The target here is a pyridoxamine 5'-phosphate oxidase family protein from Intrasporangiaceae, and the sequence below may be just one domain of it. Proteins of this family typically bind a flavin cofactor.

Target sequence: MTRGDGVVSKIGREESWQLLRSTSFGRIGYRLRGRTRITPVNYVVDGSRIVFRTAEGSKFFALKIEDDVALQTDHYDEDHAWSVLVHGIAREITDEPGTADVVARLRPWVPTRKDHVFAIDVDKVRGRRFVLDRSPDWAI

The binder is a nanobody, a single antibody domain that usually reaches its target through three loops, CDR1, CDR2 and CDR3.

Starting nanobody sequence: QVQLVESGGGLVQPRGSLRLSCAASGFTSSIFLVSWYRQAPGKEREMVSTIQAKGGITNYSDSVKGRFTISRDNAKNTVYLHMNSLKPEDTAVYYCNALTVLGSPWGQGTQVTVSS

In silico complex, binder last:
């Protein structure tokens, strides 16, 4: 009863989306040549998809080859935490109509000459809420 | 422990404008996100617009992009929804929602009616 029962609960789909909208910083997980990579990302929610920028480099080329991605964001304090995990398909939208308006809502990352803009078409959203207990039962 | 009160609804002609207000009180420092939702008769409640408590990033549903603007006044703990170019399909009860770590309380709702 003390090992996670009652201290971890599922968050419904709509509230999970609210949590995604409540922040703009997370991590994107992707594959590059058989290895799992996780890097920080600044993102914005646009309708039912998640938009981010990336410069040309290994992440850009990895996303062109294997578009199955995960995105995760979270928050915690001494007593409570939440985490939201998204799975979906990343596709480049740099030249699509309306992309400039979405990009304007992204926080500046680092000024670059040219960035690629990707959207994650979301397949699955999973949110979880935690009550943080300092009991030794959580030390495993 | 957060209370929300909406105001500003009413009857308006097509292509008219309205400003809705959502005044927050109580433990407002716990809010991560303030949202406007709407529910038309016989339909599910749907997201209209959101604004982050920190950073101020906004989001809009596709049906209202370019016509509605969400903003906030931190001194008054109030979030506004500026509705322009209103259409009959915007007719609904509009609800304010505040997302906190422990829950997401709702306001009572305010009716917006766009006449044909």
């Amino acid at each position: 009863m003390t090992r996670g029962d009652g201290v971890v609960s599922k968050i419904g789909r709509e509230e999970s989306w609210q949590l995604l909208r409540s922040t703009s910083f997370g991590r994107i997980g992707y594959r590059l040549r058989g290895r799992t990579r996780i890097t920080p990302v600044n993102y914005v929610v646009d309708g039912s998809r998640i938009v981010f920028r990336t410069a040309e480099g290994s992440k850009f080329f990895a996303l062109k080859i294997e578009d199955d991605v995960a995105l995760q964001t979270d928050h915690y304090d001494e007593d409570h935490a939440w985490s939201v995990l998204v799975h979906g398909i990343a596709r480049e939208i740099t030249d699509e109509p309306g992309t400039a308006d979405v990009v304007a809502r992204l926080r500046p990352w680092v000024p670059t000459r040219k960035d690629h803009v990707f959207a994650i078409d979301v397949d699955k959203v999973r949110g979880r809420r935690f009550v943080l207990d300092r009991s030794p039962d959580w030390a495993i | 422990q957060v209370q929300l009160v909406e105001s500003g609804g009413g009857l308006v002609q097509p292509r008219g404008s309205l400003r809705l207000s959502c005044a927050a009180s109580g433990f407002t420092s716990s809010i991560f996100l303030v949202s406007w939702y709407r529910q038309a008769p016989g339909k599910e409640r749907e997201m209209v617009s959101t604004i982050q408590a920190k950073g101020g990033i906004t989001n809009y549903s596709d049906s209202v992009k370019g016509r509605f603007t969400i903003s906030r006044d931190n001194a008054k703990n109030t979030v506004y929804l500026h509705m322009n170019s209103l259409k009959p399909e915007d007719t609904a009860v509009y609800y304010c929602n505040a997302l906190t770590v422990l829950g997401s309380p709702w306001g009572q709702g305010t009716q917006v009616t766009v006449s044909s």

Residue numbers simply count along each chain as shown, so they won't match antibody numbering schemes.

The site on the target is mixed. A helix supplies Glu14, Glu15, Gln18, Leu19, Arg21 and Ser22, and runs into a loop with Thr23 and Ser24. Strands add Val44, Val45 and Asp46 on one side and His75, Tyr76, His80, Ala81, Trp82 and Arg129 on another, with Asp77 in a loop and Arg105 in a helix. So there are greasy patches, aromatic rings and charges of both signs within reach of one binder. Structures and binding outcomes alike are a prediction model's reasonable guesses; nothing here has been measured.

Each design below edits the working design, meaning the best one so far.

The first design has tyrosine in place of Leu99 and tyrosine in place of Val101, both in CDR3; its predicted classification is affinity-reducing. In the starting nanobody, Leu99 sits against the target's Glu15, Gln18 and Leu19, while Val101 touches His80 and its backbone hydrogen-bonds to Arg129. The model can't place either tyrosine reliably. Two bulkier, more polar side chains may not fit where compact greasy ones did, but the edits came together, so neither can be blamed alone. The starting nanobody remains the working design.

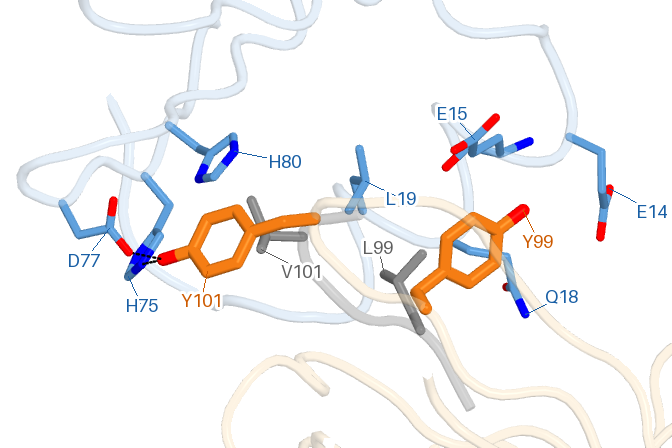
Tyrosine in place of Leu99 and Val101 on the binder, with old side chains gray, new ones orange, and target residues including Glu15, Gln18, Leu19 and His80 blue. Here and below, any dashes link polar atoms that lie close in one sampled model; only those that persist from model to model count as bonds in the text.

Next, histidine in place of Asn59, in CDR2. Engagement of the target by this variant is predicted to intensify. Asn59 touches Val45 and hydrogen-bonds to the target's Arg105; His59 keeps both and also packs against Arg21. The likely reason is that a larger aromatic ring covers more surface while staying polar enough for the hydrogen bond. Binder Ser35 also gains a hydrogen bond to Gln18, though a few contacts from Tyr37, Thr50 and Gln52 drop out. This becomes the working design.

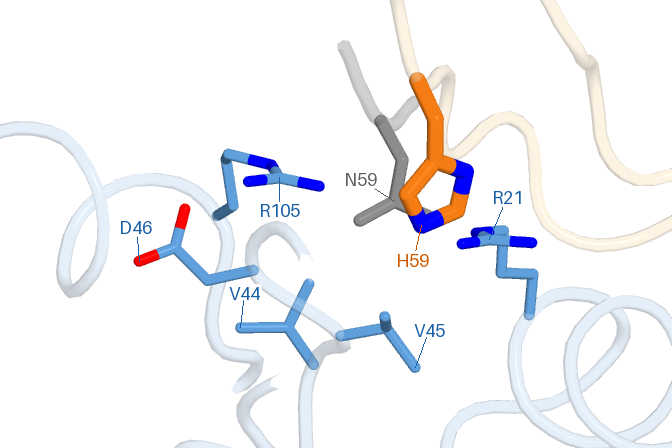
Histidine in place of Asn59 on the binder, near target residues Arg21, Val45, Asp46 and Arg105.

Now two CDR1 edits: threonine in place of Phe32 and isoleucine in place of Ser35. Swapped into the working design, the pair is predicted to leave binding about the same. Phe32 had been resting on the target's His75 and Trp82, and Thr32 only grazes Ser22. Ser35 loses its hydrogen bond to Gln18, but Ile35 packs against that same residue. Perhaps the greasy contact offsets the lost polar one, though the pair can't be separated. The working design stays as it was.

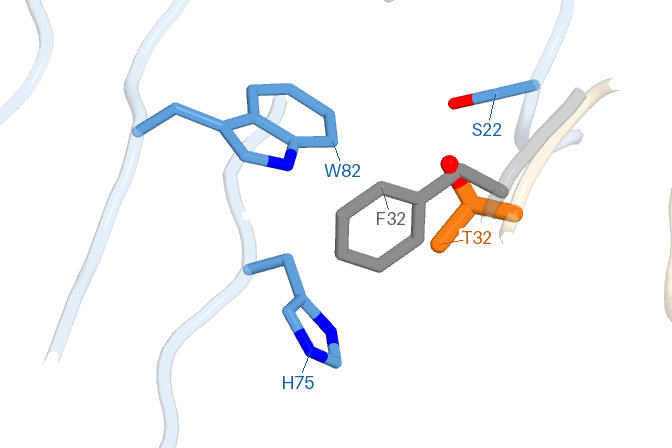
Threonine in place of Phe32 on the binder, near target residues Ser22, His75 and Trp82.

Still in CDR1, tryptophan in place of Leu33. Scoring this edit suggests much poorer binding to the target. Leu33 nestles against Gln18, Arg21 and Ser22 on the target helix, and the model finds no dependable position for Trp33. The simplest inference is size: tryptophan is far bulkier than leucine, and this spot may have no room for it. The edit is dropped.

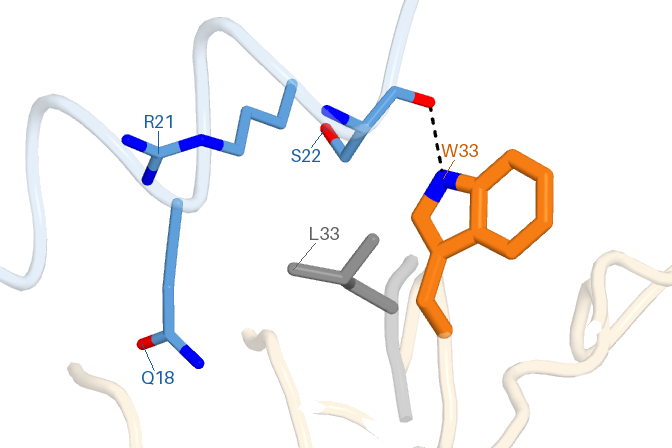
Tryptophan in place of Leu33 on the binder, near target residues Gln18, Arg21 and Ser22.

The next design combines glutamine in place of Ser35 with glutamate in place of Ile57, in CDR2. The interaction is predicted to lose a great deal of strength against the working design. Ser35 hydrogen-bonds to Gln18, and Ile57 makes only light contact with the target's Ser24, Val44 and Arg105. Neither replacement settles into a trustworthy position. A negative charge near Arg105 might look attractive on paper, but it brings no predicted gain here. The contacts don't say which edit does the harm, and the working design is unchanged.

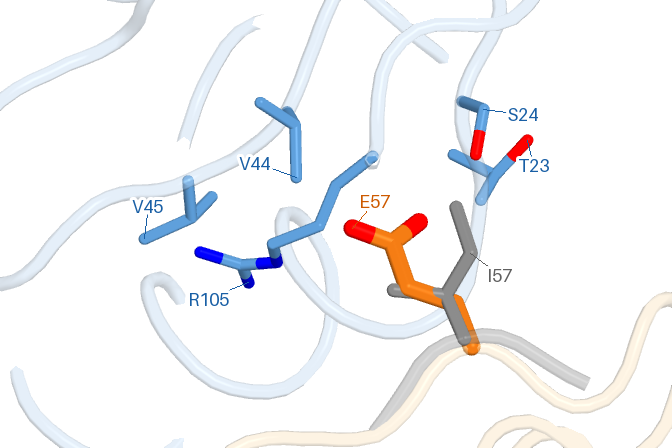
Glutamate in place of Ile57 on the binder, laid onto the earlier design's pose, near target residues Ser24, Val44 and Arg105.

Back to position 33, this time with isoleucine in place of Leu33. The predicted effect on binding is strongly negative. This is a gentle edit on paper, since isoleucine has the same atoms as leucine and is just as greasy, only branched differently. Yet the model can't place Ile33 with confidence against Gln18, Arg21 and Ser22. Greasiness alone therefore doesn't seem to be enough, and the shape of leucine probably matters too. Leu33 stays.

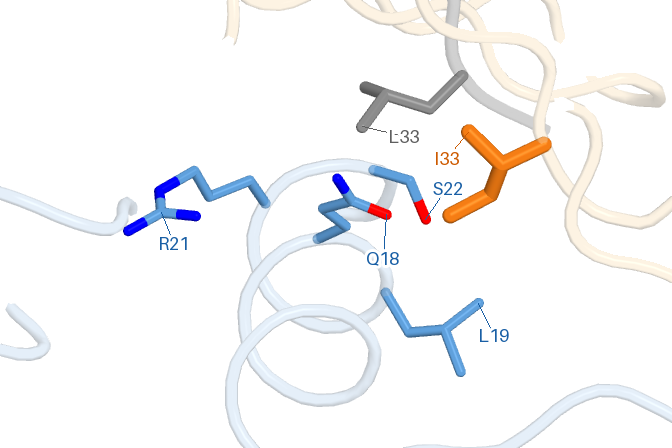
Isoleucine in place of Leu33 on the binder, near target residues Gln18, Leu19, Arg21 and Ser22.

Methionine in place of Phe32, together with isoleucine in place of Thr58 in CDR2: predicted classification, affinity-reducing. Met32 keeps the contact with the target's Trp82 but loses His75. At position 58, the backbone hydrogen bond to Arg105 disappears, leaving Ile58 with only a faint touch on that residue. Either loss could contribute, and this design can't tell them apart. The working design carries on without them.

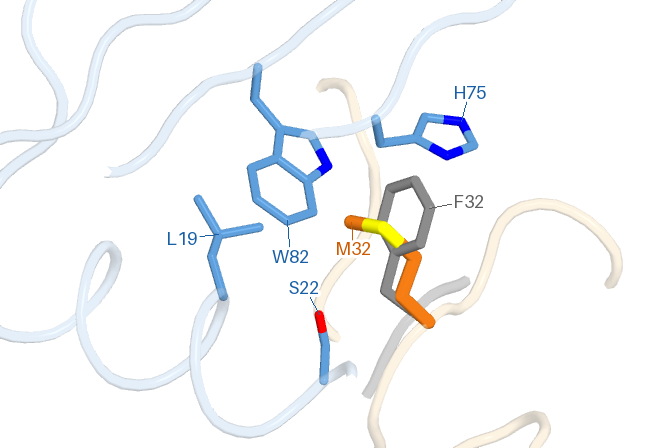
Methionine in place of Phe32 on the binder, near target residues Ser22, His75 and Trp82.

Histidine in place of Ile57 comes next, on its own. Engagement of the target by this variant is predicted to wane sharply. Ile57 has only light contacts with Ser24, Val44 and Arg105, so its contacts don't explain so large a drop. What can be said is that histidine, like the glutamate tried earlier, is more polar than isoleucine, and that neither gets a reliable position. A greasy side chain may simply suit this spot better. Ile57 is kept.

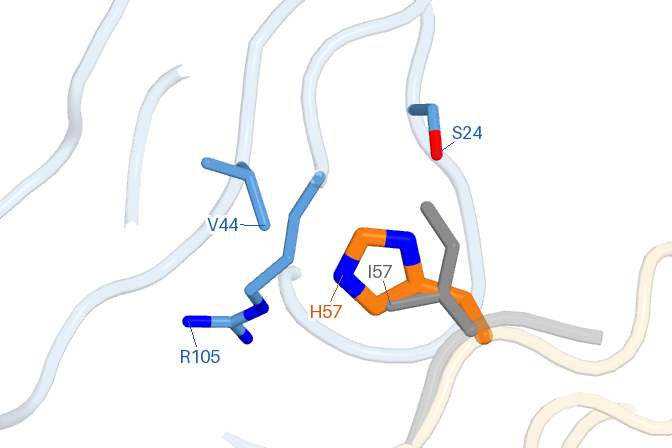
Histidine in place of Ile57 on the binder, laid onto the earlier design's pose, near target residues Ser24, Val44 and Arg105.

Now arginine in place of Phe32 and methionine in place of Val101. Swapped into the working design, the pair is predicted to boost binding to the target. Arg32 keeps the contact with His75 and gives up Trp82. Met101 spreads from His80 alone to His75, Tyr76, His80 and Trp82, and its backbone still hydrogen-bonds to Arg129. Methionine is longer than valine and just as much at home on greasy, aromatic surfaces, which plausibly helps, but the gain belongs to the pair. Both edits go into the working design.

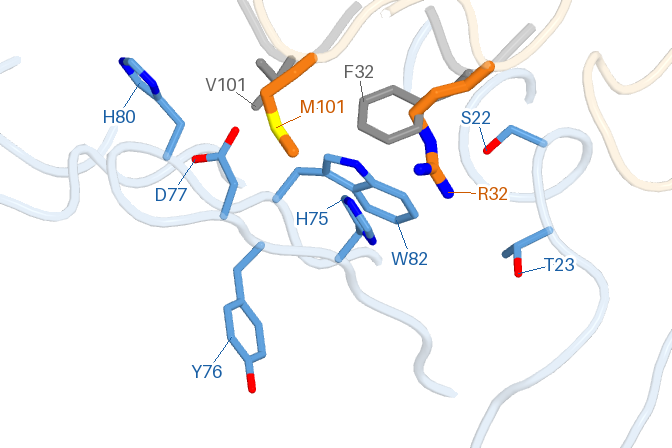
Arginine in place of Phe32 and methionine in place of Val101 on the binder, near target residues His75, Tyr76, His80 and Trp82.

Phenylalanine in place of Leu33 is next, paired with phenylalanine in place of Thr50, in CDR2. Scoring the pair suggests far poorer binding to the target. Leu33 has its usual place against Gln18, Arg21 and Ser22, while Thr50 only brushes Gln18 and Arg21. Neither phenylalanine gets a confident placement. Crowding is a fair guess, as both rings are larger than what they replace, but the two effects aren't separated. The working design doesn't change.

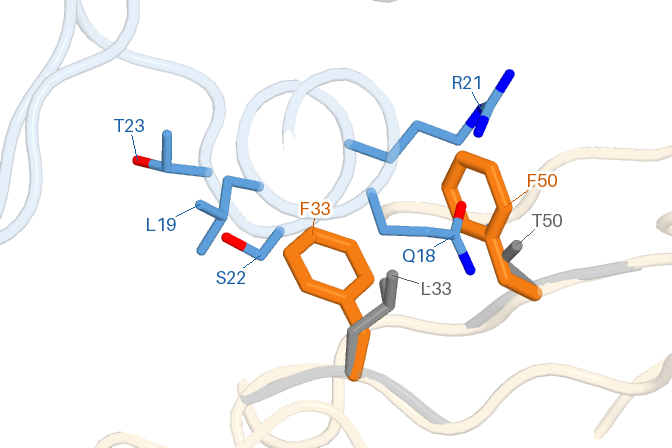
Phenylalanine in place of Leu33 and Thr50 on the binder, laid onto the earlier design's pose, near target residues Gln18, Arg21 and Ser22.

Two neighbours in CDR3 change together: arginine in place of Leu102 and proline in place of Gly103. The interaction is predicted to gain strength over the working design. Leu102 had been on the target's His80; Arg102 lies along Arg129 instead, despite the matching positive charges. Gly103 had no steady contact, and Pro103 now packs against Glu15. Met101 also picks up Asp77 and Ala81. One possible reading is that proline's rigidity steadies the loop, but the edits aren't separated. Both are carried forward.

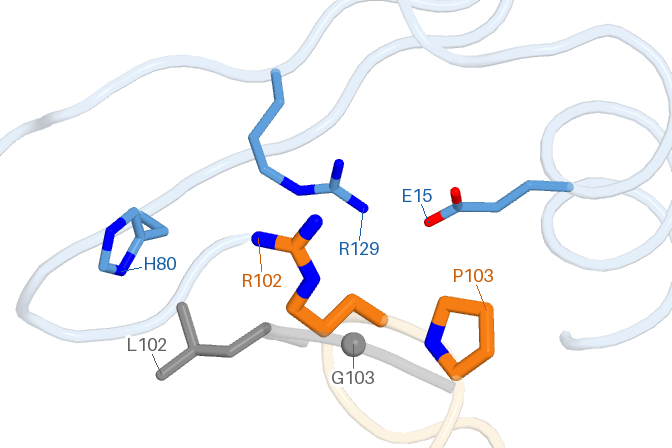
Arginine in place of Leu102 and proline in place of Gly103 on the binder, near target residues Glu15, His80 and Arg129.

Next, arginine in place of Ser35 with asparagine in place of Arg102. The predicted effect on binding is strongly negative. Ser35's hydrogen bond to Gln18 and Arg102's packing on Arg129 are both put at risk, and the model places neither new side chain reliably. Arginine is much larger than serine, so crowding at 35 is plausible, but the asparagine could share the blame. Neither edit is kept.

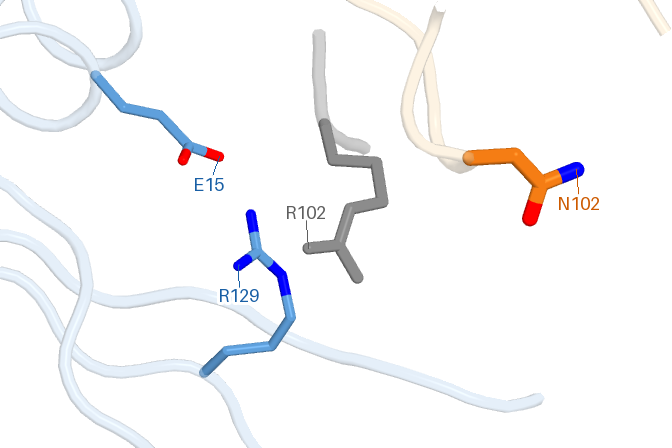
Asparagine in place of Arg102 on the binder, laid onto the earlier design's pose, near target residues Glu15 and Arg129.

Threonine in place of Ser35 and tryptophan in place of Thr50: predicted classification, affinity-reducing. Thr35 only grazes Gln18, without the hydrogen bond. Trp50 does pack, on the target's Arg21 and Val45, but those are the residues His59 had been covering, and His59 moves over to Asp46 and the backbone of Gly47. The new contact seems to replace an old one more than add to it. The working design stands.

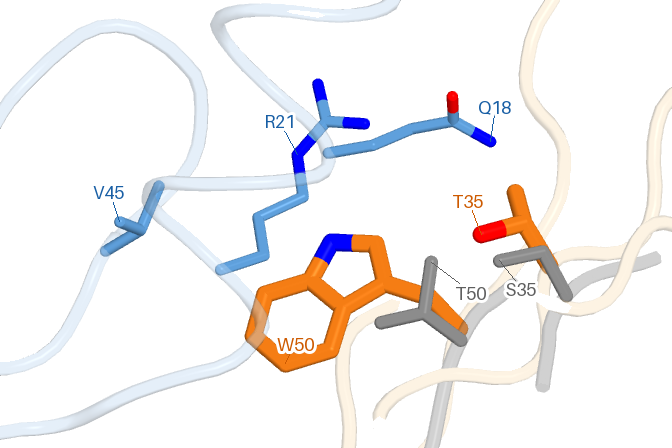
Tryptophan in place of Thr50 and threonine in place of Ser35 on the binder, near target residues Gln18, Arg21 and Val45.

Lysine in place of His59 and tyrosine in place of Pro103 follow. Engagement of the target by this variant is predicted to wane badly. His59 packs on Arg21 and Val45, and Pro103 on Glu15; neither replacement is placed with confidence. Lysine has no aromatic ring to lay against Arg21 and brings a positive charge towards it, which may hurt, though the tyrosine could be at fault as well. Both edits are dropped.

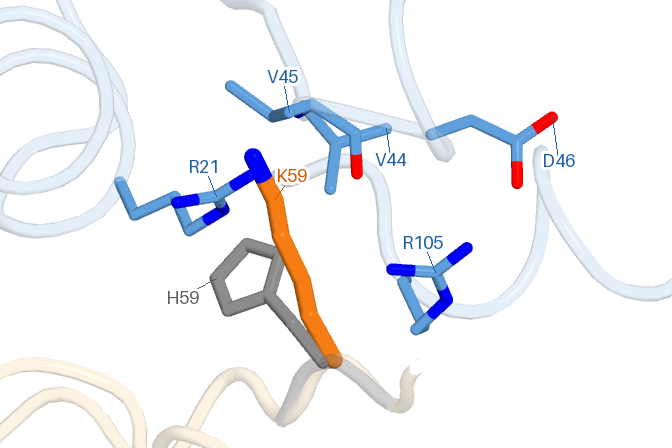
Lysine in place of His59 on the binder, laid onto the earlier design's pose, near target residues Arg21, Val45, Asp46 and Arg105.

A single CDR2 edit now, asparagine in place of Gln52. Swapped into the working design, it is predicted to impair binding to the target severely. Gln52's side chain hydrogen-bonds to the backbone of Arg21 and Thr23 and to Ser24, and it also packs on Ser22. Asn52 holds no steady contact at all. Asparagine carries the same amide group on a shorter side chain, so it probably can't reach. Gln52 stays.

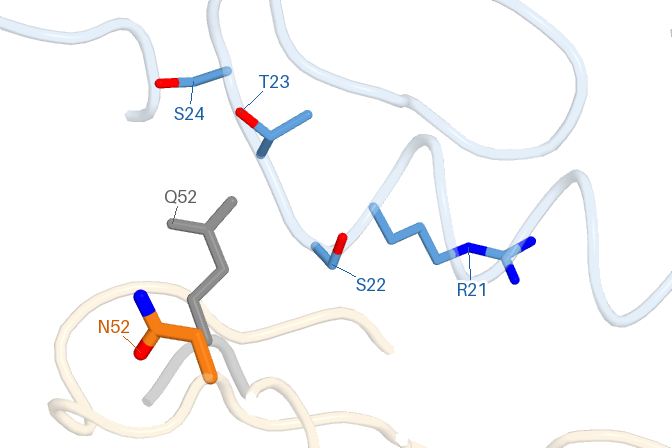
Asparagine in place of Gln52 on the binder, near target residues Arg21, Ser22, Thr23 and Ser24.

Asparagine in place of Met101, also alone. Scoring this edit suggests poorer binding to the target. Asn101 gains hydrogen bonds to His75, Asp77 and Trp82 and keeps the backbone one to Arg129, but of Met101's broad packing only the contact with Trp82 survives. Arg102 also leaves Arg129 to pair with Asp79, and Pro103 loses Glu15. The new polar contacts apparently don't make up for the lost greasy coverage. Met101 is retained.

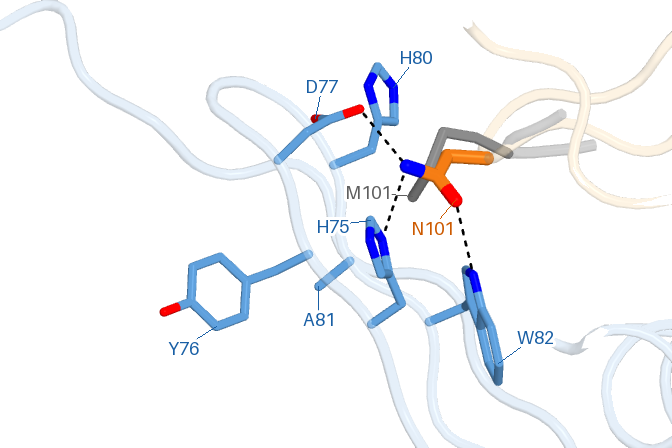
Asparagine in place of Met101 on the binder, near target residues His75, Asp77, His80, Ala81 and Trp82.

Then leucine in place of His59 and tyrosine in place of Arg102. The interaction is predicted to lose much of its strength against the working design. His59's contacts with Arg21 and Val45 and Arg102's with Arg129 have no dependable replacement. Leucine is greasy enough for Val45 but lacks histidine's polar ring, which may matter beside Arg21. Again, the two edits can't be told apart, and neither is adopted.

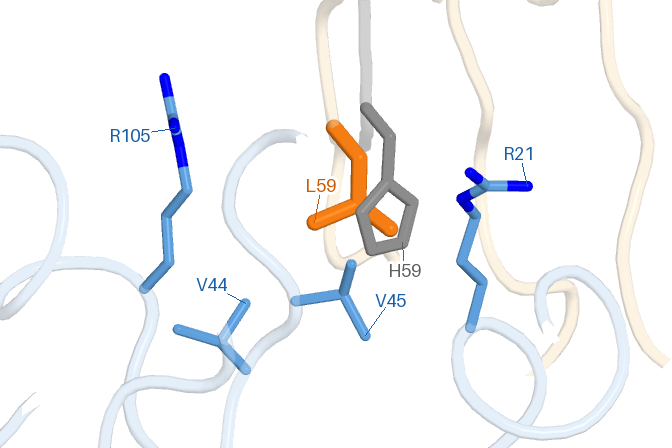
Leucine in place of His59 on the binder, near target residues Arg21, Val44, Val45 and Arg105.

That leaves the design with Arg32, His59, Met101, Arg102 and Pro103 as the overall best, predicted to bind far better than the starting nanobody.

Final nanobody sequence: QVQLVESGGGLVQPRGSLRLSCAASGFTSSIRLVSWYRQAPGKEREMVSTIQAKGGITHYSDSVKGRFTISRDNAKNTVYLHMNSLKPEDTAVYYCNALTMRPSPWGQGTQVTVSS

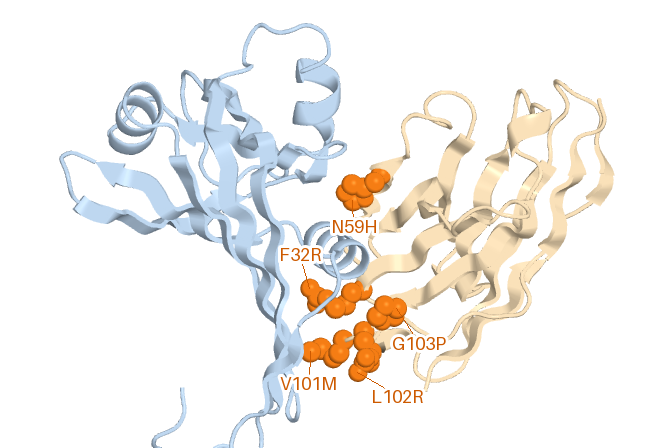
The whole final complex, with the target pale blue, the binder pale orange, and the side chains that differ from the start as orange spheres.

So what does this target want from a binder? The predictions favor leucine at 33 against Gln18, Arg21 and Ser22: isoleucine alone and tryptophan alone both look much worse, so avoid changing size or shape there. They favor glutamine at 52, long enough to reach the backbone of the loop after the helix. At 57 they favor a greasy isoleucine over histidine, and probably over glutamate. At 101, a long, greasy methionine suits the patch around His75, His80 and Trp82 better than asparagine does.

Histidine at 59 beats asparagine on its own, while lysine and leucine look poor only in company with other edits. Serine at 35 is best left small and polar, with similar doubt, since every edit there came with another. Position 32 seems tolerant, and arginine is acceptable. Arg102 and Pro103 are favored as a pair, with their separate shares unknown. Above all, be wary of adding bulk next to the helix: bigger side chains at 33 and 50 never helped in these predictions.